Nanobody edits against a bacterial peptidase A2 domain-containing protein

The target was a bacterial peptidase A2 domain-containing protein, with the sequence: MGRVRTDIKVNGKKCWTLFDSGAENTYVRQEVACPLSPQKLPKTIKSHLGGKAHKITHSCRLDAIVEGKWVMVDAYIIDEIGFDKKKRQPYDILFGARAMQQWGMELNLKKEKVELPYYPEEFMEF

The starting binder was a nanobody, numbered sequentially along its chain: EVQLVESGGGVVQPGGSLRLSCVASRIGYRLNWVAWYRQTPGNQRDWLATIFADGIGNYADSVKGRFTVSRDNAKNTVYLQMNSLRPEDTALYYCRDLTRDYWGQGTLVTVSS

The predicted pose of the binder on its target:
């Protein structure tokens, strides 16, 4: 289980983010998602996160700056992700494995950092 | 600047009901996603419910089945219907607009016999 915690920027604003290689999908806490142009899903989805079932009715496009690099991911909007006891604040974003793979990210657990060694500088369509 | 205004708080017996209202202080400001919180002395604010712009509500487990959030977009008003009230529901209740992070001053609900 690989987890790294750091702020990322969303619309110029810091969002406390849990990068979790054990989670497939990316989630945004409802209290920060309203300005992210949320869209109603055609059907309600259940997400099992943190030992609870969560009702997911909306999604958004998350445009973020991670370690100085722009990324774009689809995210589900969720009631809560969890609480960081050390920082004494909730997680605003759970950044999942699919998005990390898409954007060439790796977790450096020793340094507690997200690295983007395989960040795509161009897209090649053949 | 916009402030939200809660109303409808008061004193009620256990098992009773109250309906809270949330409006914006500026006529031209349209409420979007609105969340309700409550706070007891010495504690942090607890999230209770959120109503999305399309009228879908989401609830904390502690109030699911007892509280209902709704909206009347023609009146630009959000409501929190509280049923089967218990003494532990005694708190200051706030609404919050999640677009601009505007808060109200709160309305007091006291549940006592």
């Amino acid at each position: 289980m690989g987890r790294v915690r750091t702020d990322i920027k969303v619309n110029g604003k810091k969002c406390w983010t849990l990068f979790d290689s054990g989670a497939e999908n990316t989630y945004v806490r409802q209290e920060v998602a309203c300005p992210l142009s949320p869209q109603k899903l055609p059907k309600t989805i259940k997400s099992h996160l943190g030992g609870k079932a969560h009702k997911i009715t909306h999604s958004c496009r998350l445009d973020a700056i991670v370690e100085g690099k722009w990324v774009m991911v689809d995210a589900y909007i969720i009631d809560e992700i969890g609480f960081d006891k050390k920082k004494r604040q909730p997680y605003d974003i759970l950044f999942g494995a699919r998005a990390m793979q898409q954007w060439g990210m790796e977790l450096n657990l020793k340094k507690e950092k997200v690295e983007l060694p395989y960040y795509p500088e161009e897209f090649m369509e053949f | 600047e916009v402030q939200l205004v809660e109303s409808g708080g008061g004193v009620v017996q256990p098992g009773g009901s109250l309906r809270l209202s949330c409006v914006a202080s500026r006529i031209g400001y349209r409420l979007n996603w609105v969340a309700w919180y409550r706070q007891t002395p010495g504690n942090q604010r607890d999230w209770l419910a959120t109503i999305f712009a399309d009228g879908i509500g989401n609830y904390a487990d502690s109030v699911k089945g007892r509280f209902t959030v709704s909206r009347d977009n023609a009146k630009n008003t959000v409501y929190l219907q509280m049923n089967s009230l218990r003494p532990e529901d005694t708190a200051l209740y706030y609404c919050r607009d999640l677009t601009r992070d505007y808060w109200g001053q709160g309305t007091l609900v006291t549940v006592s016999s």

All structures here were predicted, and every outcome was computed from their interfaces rather than measured.

Trial 1 made N32D/D54S, in CDR1 and CDR2 of the starting design, and the modelled interface deteriorated sharply. Binder N32 had rested against target C34, and binder D54 had formed a hydrogen bond with target H58. The variant could not be placed reliably on the target, so the effects of adding a charge at one site and removing one at the other could not be separated. The starting design remained the current lead.

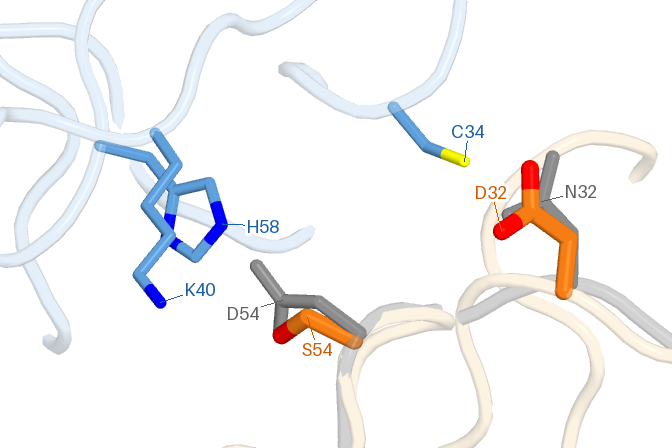
N32D/D54S is laid onto the earlier design's pose near target C34, K40 and H58, with old side chains in gray, new ones in orange and target residues in blue. Throughout, dashed lines are the polar contacts of just the one model drawn; the description keeps to bonds found in a majority of the models.

Trial 2 tested F52L in CDR2, which was strongly disfavored by the calculation. The binder's phenylalanine had lain against target H58, and with leucine no dependable pose emerged. Leucine is also hydrophobic, but it may have been a poor substitute for a flat ring beside the histidine.

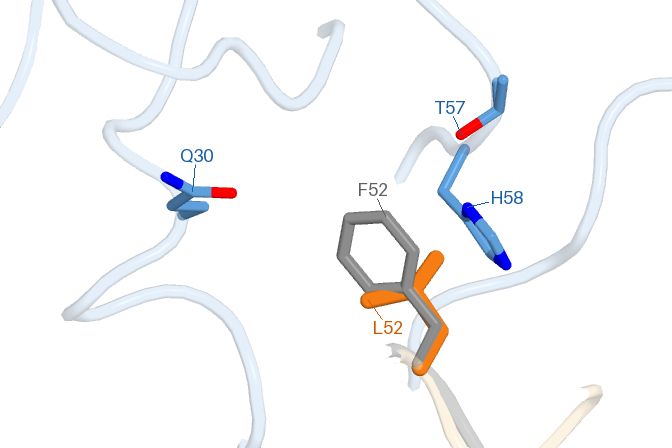
F52L is laid onto the earlier design's pose beside target Q30, T57 and H58.

Trial 3 combined I56T/G57R in CDR2, and predicted binding was stronger. Binder I56 had touched target K40 and T57. Threonine kept the T57 contact, reached target H58 and formed a hydrogen bond with K40, plausibly a better use of a lysine neighbor. Binder R57 kept the backbone hydrogen bond that glycine had made to target K55. Elsewhere, binder Q44 met target F83 and binder T99 met target C34. Neither edit could be credited alone, and both were carried forward in the current lead.

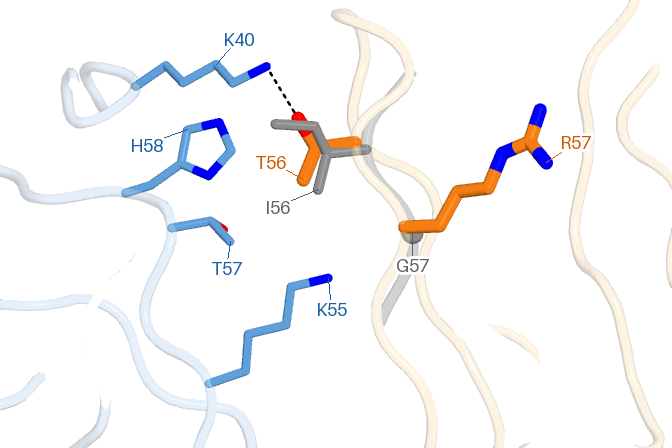
I56T/G57R is shown with target K40, K55, T57 and H58.

Trial 4 applied D54S by itself and was predicted to diminish binding greatly. The binder's aspartate had hydrogen-bonded to target H58, whereas the serine variant had no trustworthy placement. Serine can form hydrogen bonds too, but it is shorter and uncharged, which may have left it unable to hold the histidine. This edit could have been enough to account for trial 1, although N32D was never tested alone.

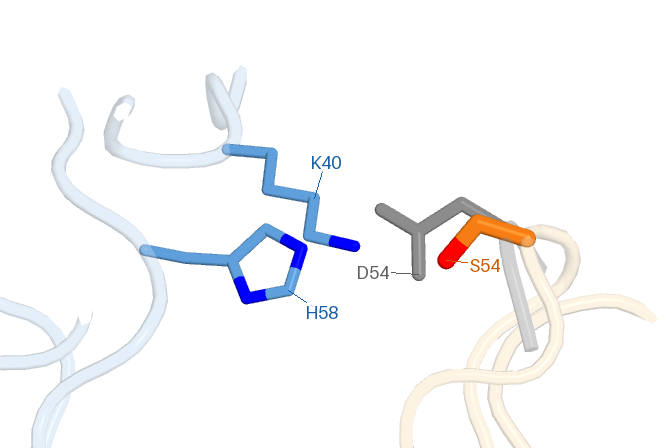
D54S is laid onto the earlier design's pose near target K40 and H58.

With T50I in trial 5, the modelled interface improved substantially. Binder T50, in CDR2, had formed a hydrogen bond with target Q30, and isoleucine replaced that bond with close nonpolar contact to the same residue. Both side chains branch at the beta carbon, but isoleucine is larger and probably filled the space beside the glutamine better. A polar target residue evidently did not require a polar partner. T50I joined the current lead.

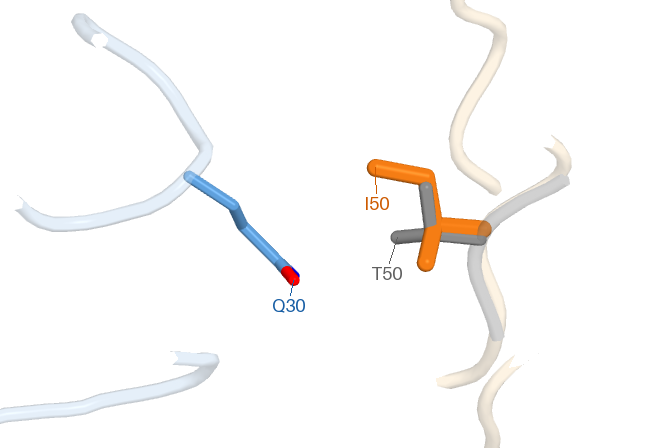
T50I is shown next to target Q30.

Trial 6 paired I50K/R57G in CDR2, and predicted binding was much weaker. In the current lead, binder I50 sat against target Q30 and the backbone of binder R57 bonded to target K55. The variant gave no credible pose. A charged lysine may have been ill suited to the space that isoleucine filled, but the return to glycine could also have contributed. Both edits were dropped.

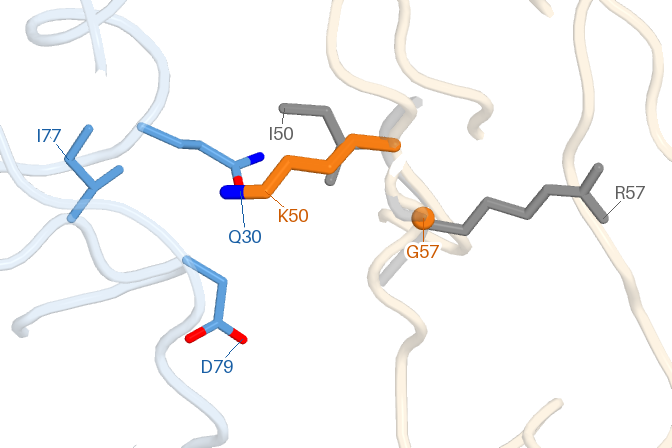
I50K/R57G is shown with target Q30, I77 and D79.

In trial 7, the calculation heavily disfavored N58A. This CDR2 asparagine had lain against target K55, the same residue held by the backbone of binder R57. With alanine, the binder's position on the target became uncertain. Trimming the side chain to a methyl group may have removed support from that stretch of the interface.

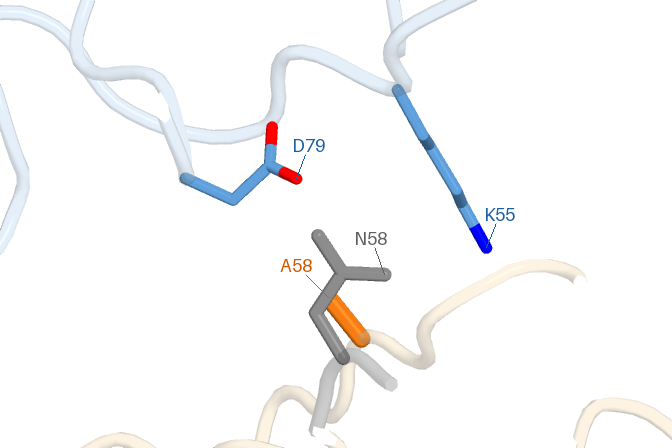
N58A is shown near target K55 and D79.

Trial 8 introduced W33M in CDR1, and the modelled interface deteriorated markedly. The binder's tryptophan had covered target A33, C34 and P38, while methionine reached only C34. Binder N58 also lost its contact with target K55. Binder R96 no longer lay close to the like charge of target R29, but any relief was insufficient. A slender, flexible chain apparently could not cover this nonpolar patch as the broad indole ring had.

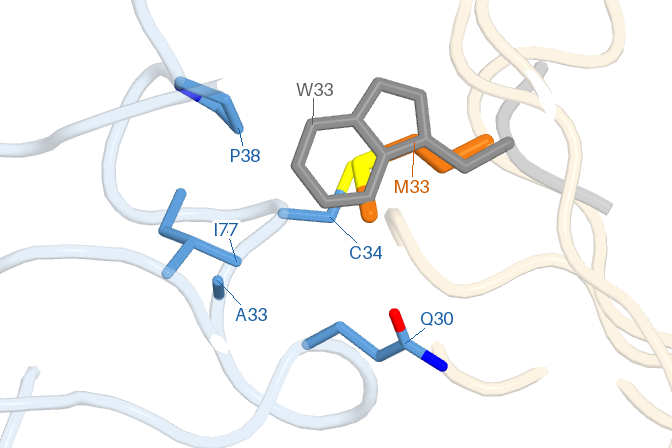
W33M is shown with target Q30, A33, C34, P38 and I77.

Trial 9, W33F/R57A in CDR1 and CDR2, was predicted to diminish binding severely. The binder's new phenylalanine kept target C34 and P38 but lost A33. Alanine preserved the backbone hydrogen bond to target K55, which needs no particular side chain. Binder D61 gained a salt bridge with target K52, while binder R96 lost both its close contact with target E31 and its proximity to target R29. The new salt bridge did not rescue the variant, and this trial alone could not divide the cost between the edits.

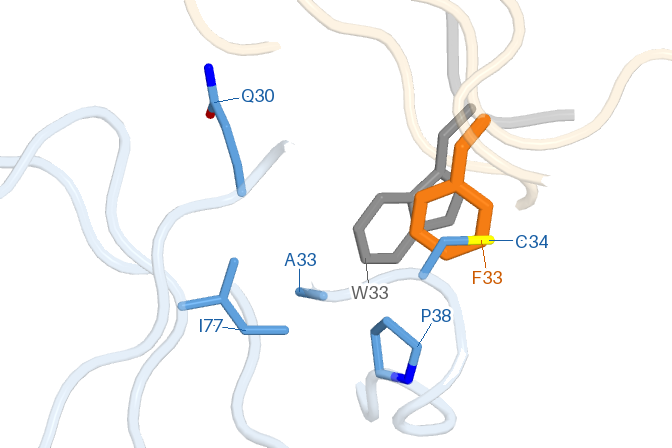
The W33F edit is shown among target Q30, A33, C34, P38 and I77.

Trial 10 made F52H/D54Q in CDR2, and predicted binding fell far below that of the current lead. Both original residues had engaged target H58, the phenylalanine through its ring and the aspartate through a hydrogen bond. The variant did not settle into a reliable pose. Since both partners of the histidine had changed at once, neither edit could be singled out.

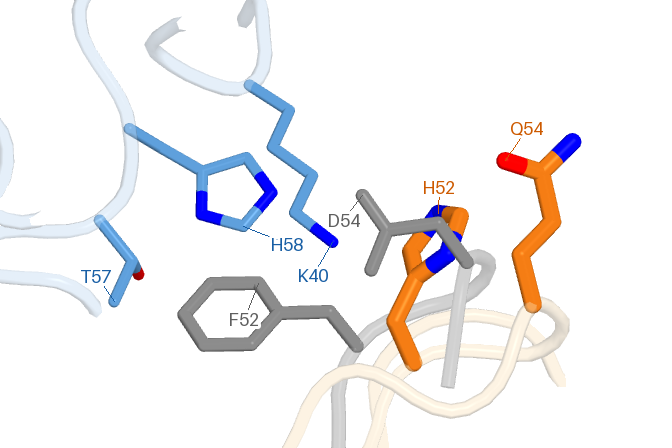
F52H/D54Q is laid onto the earlier design's pose by target K40, T57 and H58.

L98N, in CDR3, was strongly disfavored by the calculation in trial 11. The binder's leucine had leaned on target E31, whereas asparagine touched target C34 instead. Across the interface, binder R57 and N58 both lost their hold on target K55, and binder R96 was no longer near target R29. Leucine may have helped seat the whole binder by covering the nonpolar part of the glutamate, a role less suited to a polar amide.

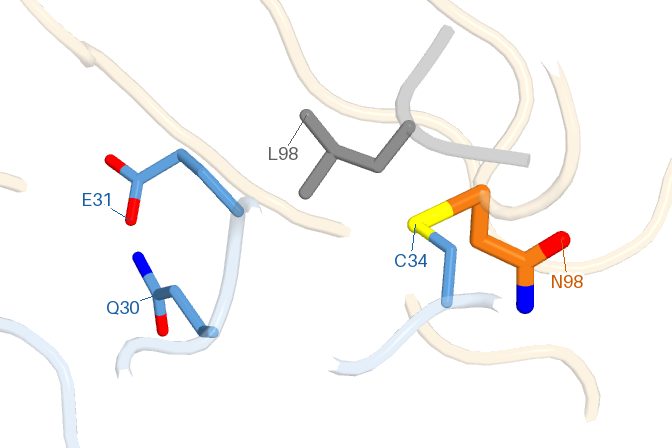
L98N is shown with target Q30, E31 and C34.

Trial 12 isolated D54Q, and the modelled interface again deteriorated greatly. The hydrogen bond from binder D54 to target H58 had no counterpart to inspect, because the variant's placement was unreliable. A longer neutral side chain had now fared as poorly as the shorter serine. This suggested that the site depended on aspartate's charge, its reach or both.

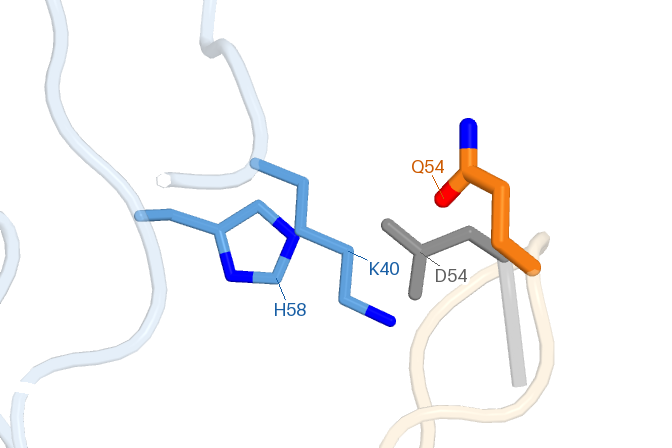
D54Q is laid onto the earlier design's pose beside target K40 and H58.

Trial 13 returned to F52L, this time on the current lead, and predicted binding was weaker. Leucine still touched target H58, as phenylalanine had, but binder T56 lost its hydrogen bond to target K40. The penalty was milder than in trial 2, perhaps because the edits adopted since then helped hold the pose. The aromatic ring was preferred in both backgrounds.

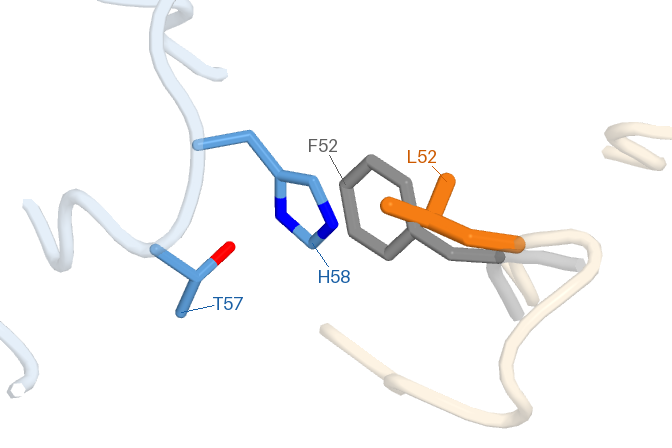
F52L is shown against target T57 and H58.

Trial 14 tested W33F alone, which was predicted to diminish binding. The binder's phenylalanine touched target C34 but gave up the contacts that tryptophan had made with A33 and P38. An aromatic ring cost less than methionine had, yet it seemed too small for the patch. The larger drop in trial 9 implied that R57A had added a cost there, even with its backbone hydrogen bond intact.

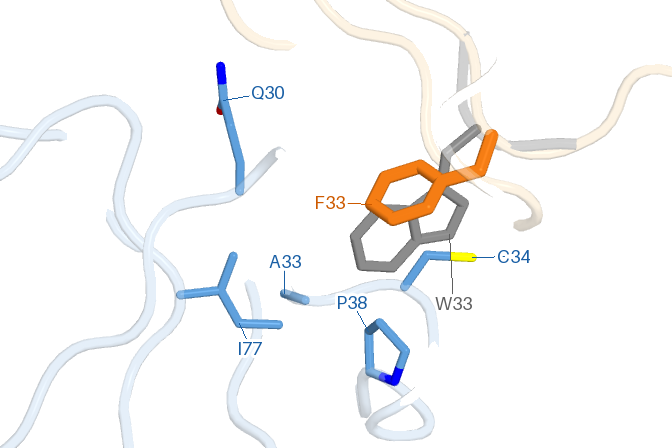
W33F is shown with target Q30, A33, C34, P38 and I77.

For F52H on its own, in trial 15, predicted binding was far weaker. Binder F52 had rested on target H58, and the histidine variant yielded no convincing pose. Keeping a flat ring was therefore not enough, and phenylalanine's greater size and nonpolar character probably mattered too. Each edit from trial 10 had now been heavily disfavored by itself.

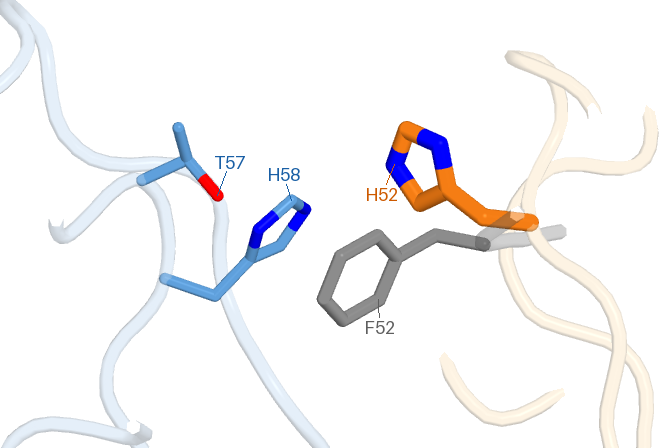
F52H is shown near target T57 and H58.

Trial 16 tried F52M, and the modelled interface deteriorated considerably. The binder's methionine retained the contact with target H58 and also reached target Q30. Meanwhile, binder R96 lost its close contact with target E31 and no longer lay near target R29. Touching more of the target at the edited site brought no benefit, possibly because a flexible chain positioned the binder less well than a rigid ring.

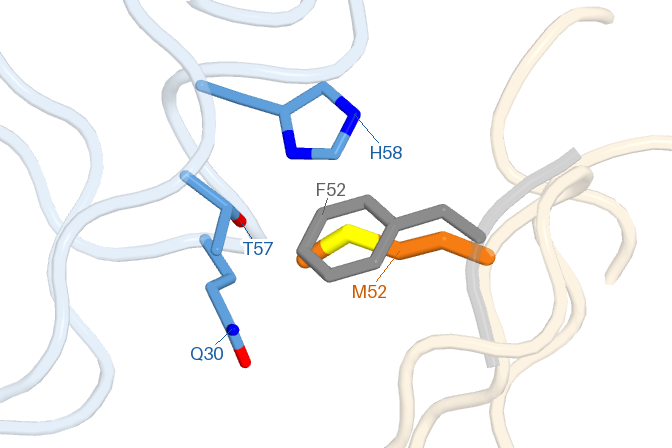
F52M is shown with target Q30, T57 and H58.

Trial 17 introduced W33E, which the calculation disfavored by a wide margin. The tryptophan's contacts with target A33, C34 and P38 disappeared, and the binder adopted a different pose in which the glutamate formed a salt bridge with target K85. A charged group was probably a poor match for the original nonpolar patch, and the salt bridge in the new arrangement did not compensate.

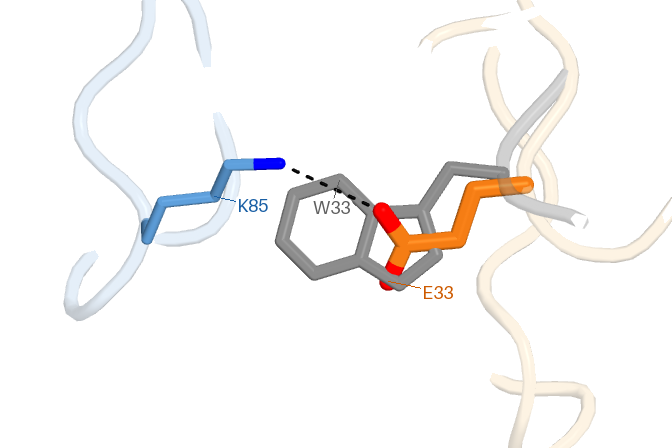
W33E is shown near target K85, with the old binder laid onto the new pose.

In trial 18, N58L was predicted to diminish binding sharply. Binder N58 had sat against target K55, and the leucine variant could not be positioned with any certainty. Leucine is close to asparagine in size, so lost bulk alone could not explain both this result and N58A. The polar amide may have mattered, although the contacts did not reveal how.

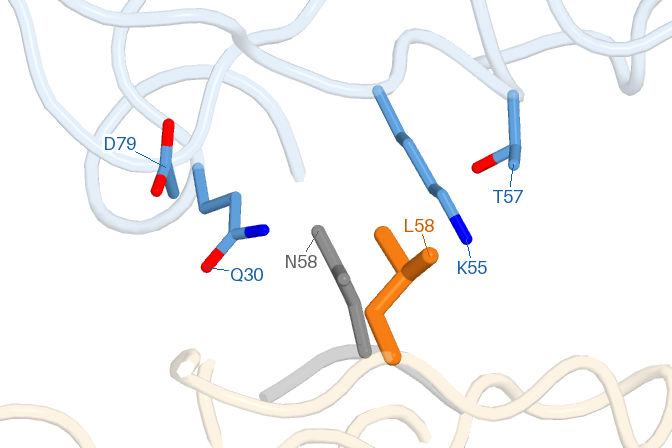
N58L is shown among target Q30, K55, T57 and D79.

Trial 19 made T99G in CDR3, and the modelled interface improved. The binder's threonine had pressed against target C34, while glycine only grazed it. The contacts did not explain the gain, though removing the side chain could have eased crowding or let the loop bend more comfortably. T99G was carried into the current lead.

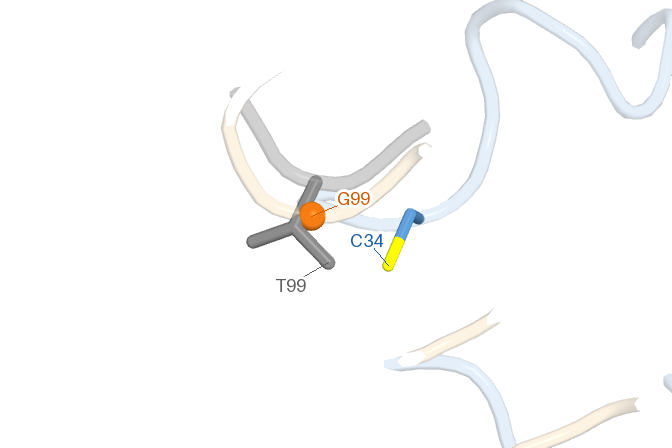
T99G is shown beside target C34.

The best design overall carried T50I/I56T/G57R/T99G. Its interface was modelled with confidence, and its predicted binding was much stronger than that of the starting design. Its sequence was: EVQLVESGGGVVQPGGSLRLSCVASRIGYRLNWVAWYRQTPGNQRDWLAIIFADGTRNYADSVKGRFTVSRDNAKNTVYLQMNSLRPEDTALYYCRDLGRDYWGQGTLVTVSS

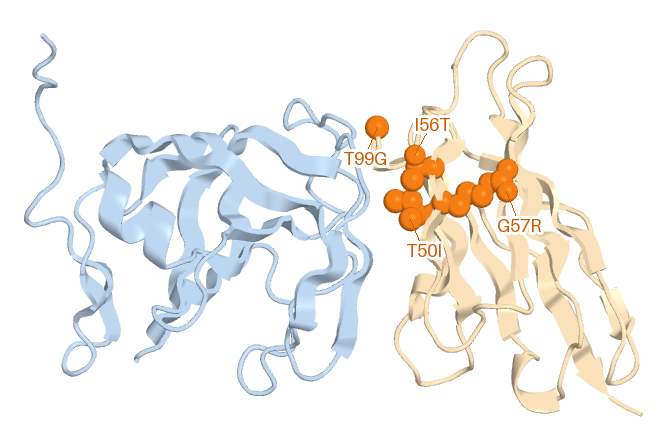
The whole final complex is shown with the target in pale blue, the binder in pale orange and the side chains that differ from the start as orange spheres.

Taken together, the predictions favored a broad tryptophan at binder position 33 to cover target A33, C34 and P38. At target H58, they favored the nonpolar ring of binder F52 alongside a hydrogen bond from binder D54. Hydrophobic side chains suited binder positions 50 and 98, with isoleucine against target Q30 and leucine against target E31. Binder T56 and R57 were favored as a pair, hydrogen-bonding to target K40 and, through the backbone, to target K55, with the polar N58 also against K55. At binder position 99, glycine was preferred to threonine. The final interface also included binder Y37 and R96 at target E31, binder W47 at target Q30 and D79, and binder Q44 at target F83, none of which was varied.

The predictions argued against smaller or charged replacements for binder W33, polar or nonaromatic replacements for F52, neutral replacements for D54, nonpolar replacements for N58 and an amide in place of L98. They also gave little reason to pursue a new salt bridge or an extra contact when it came at the expense of the fit elsewhere.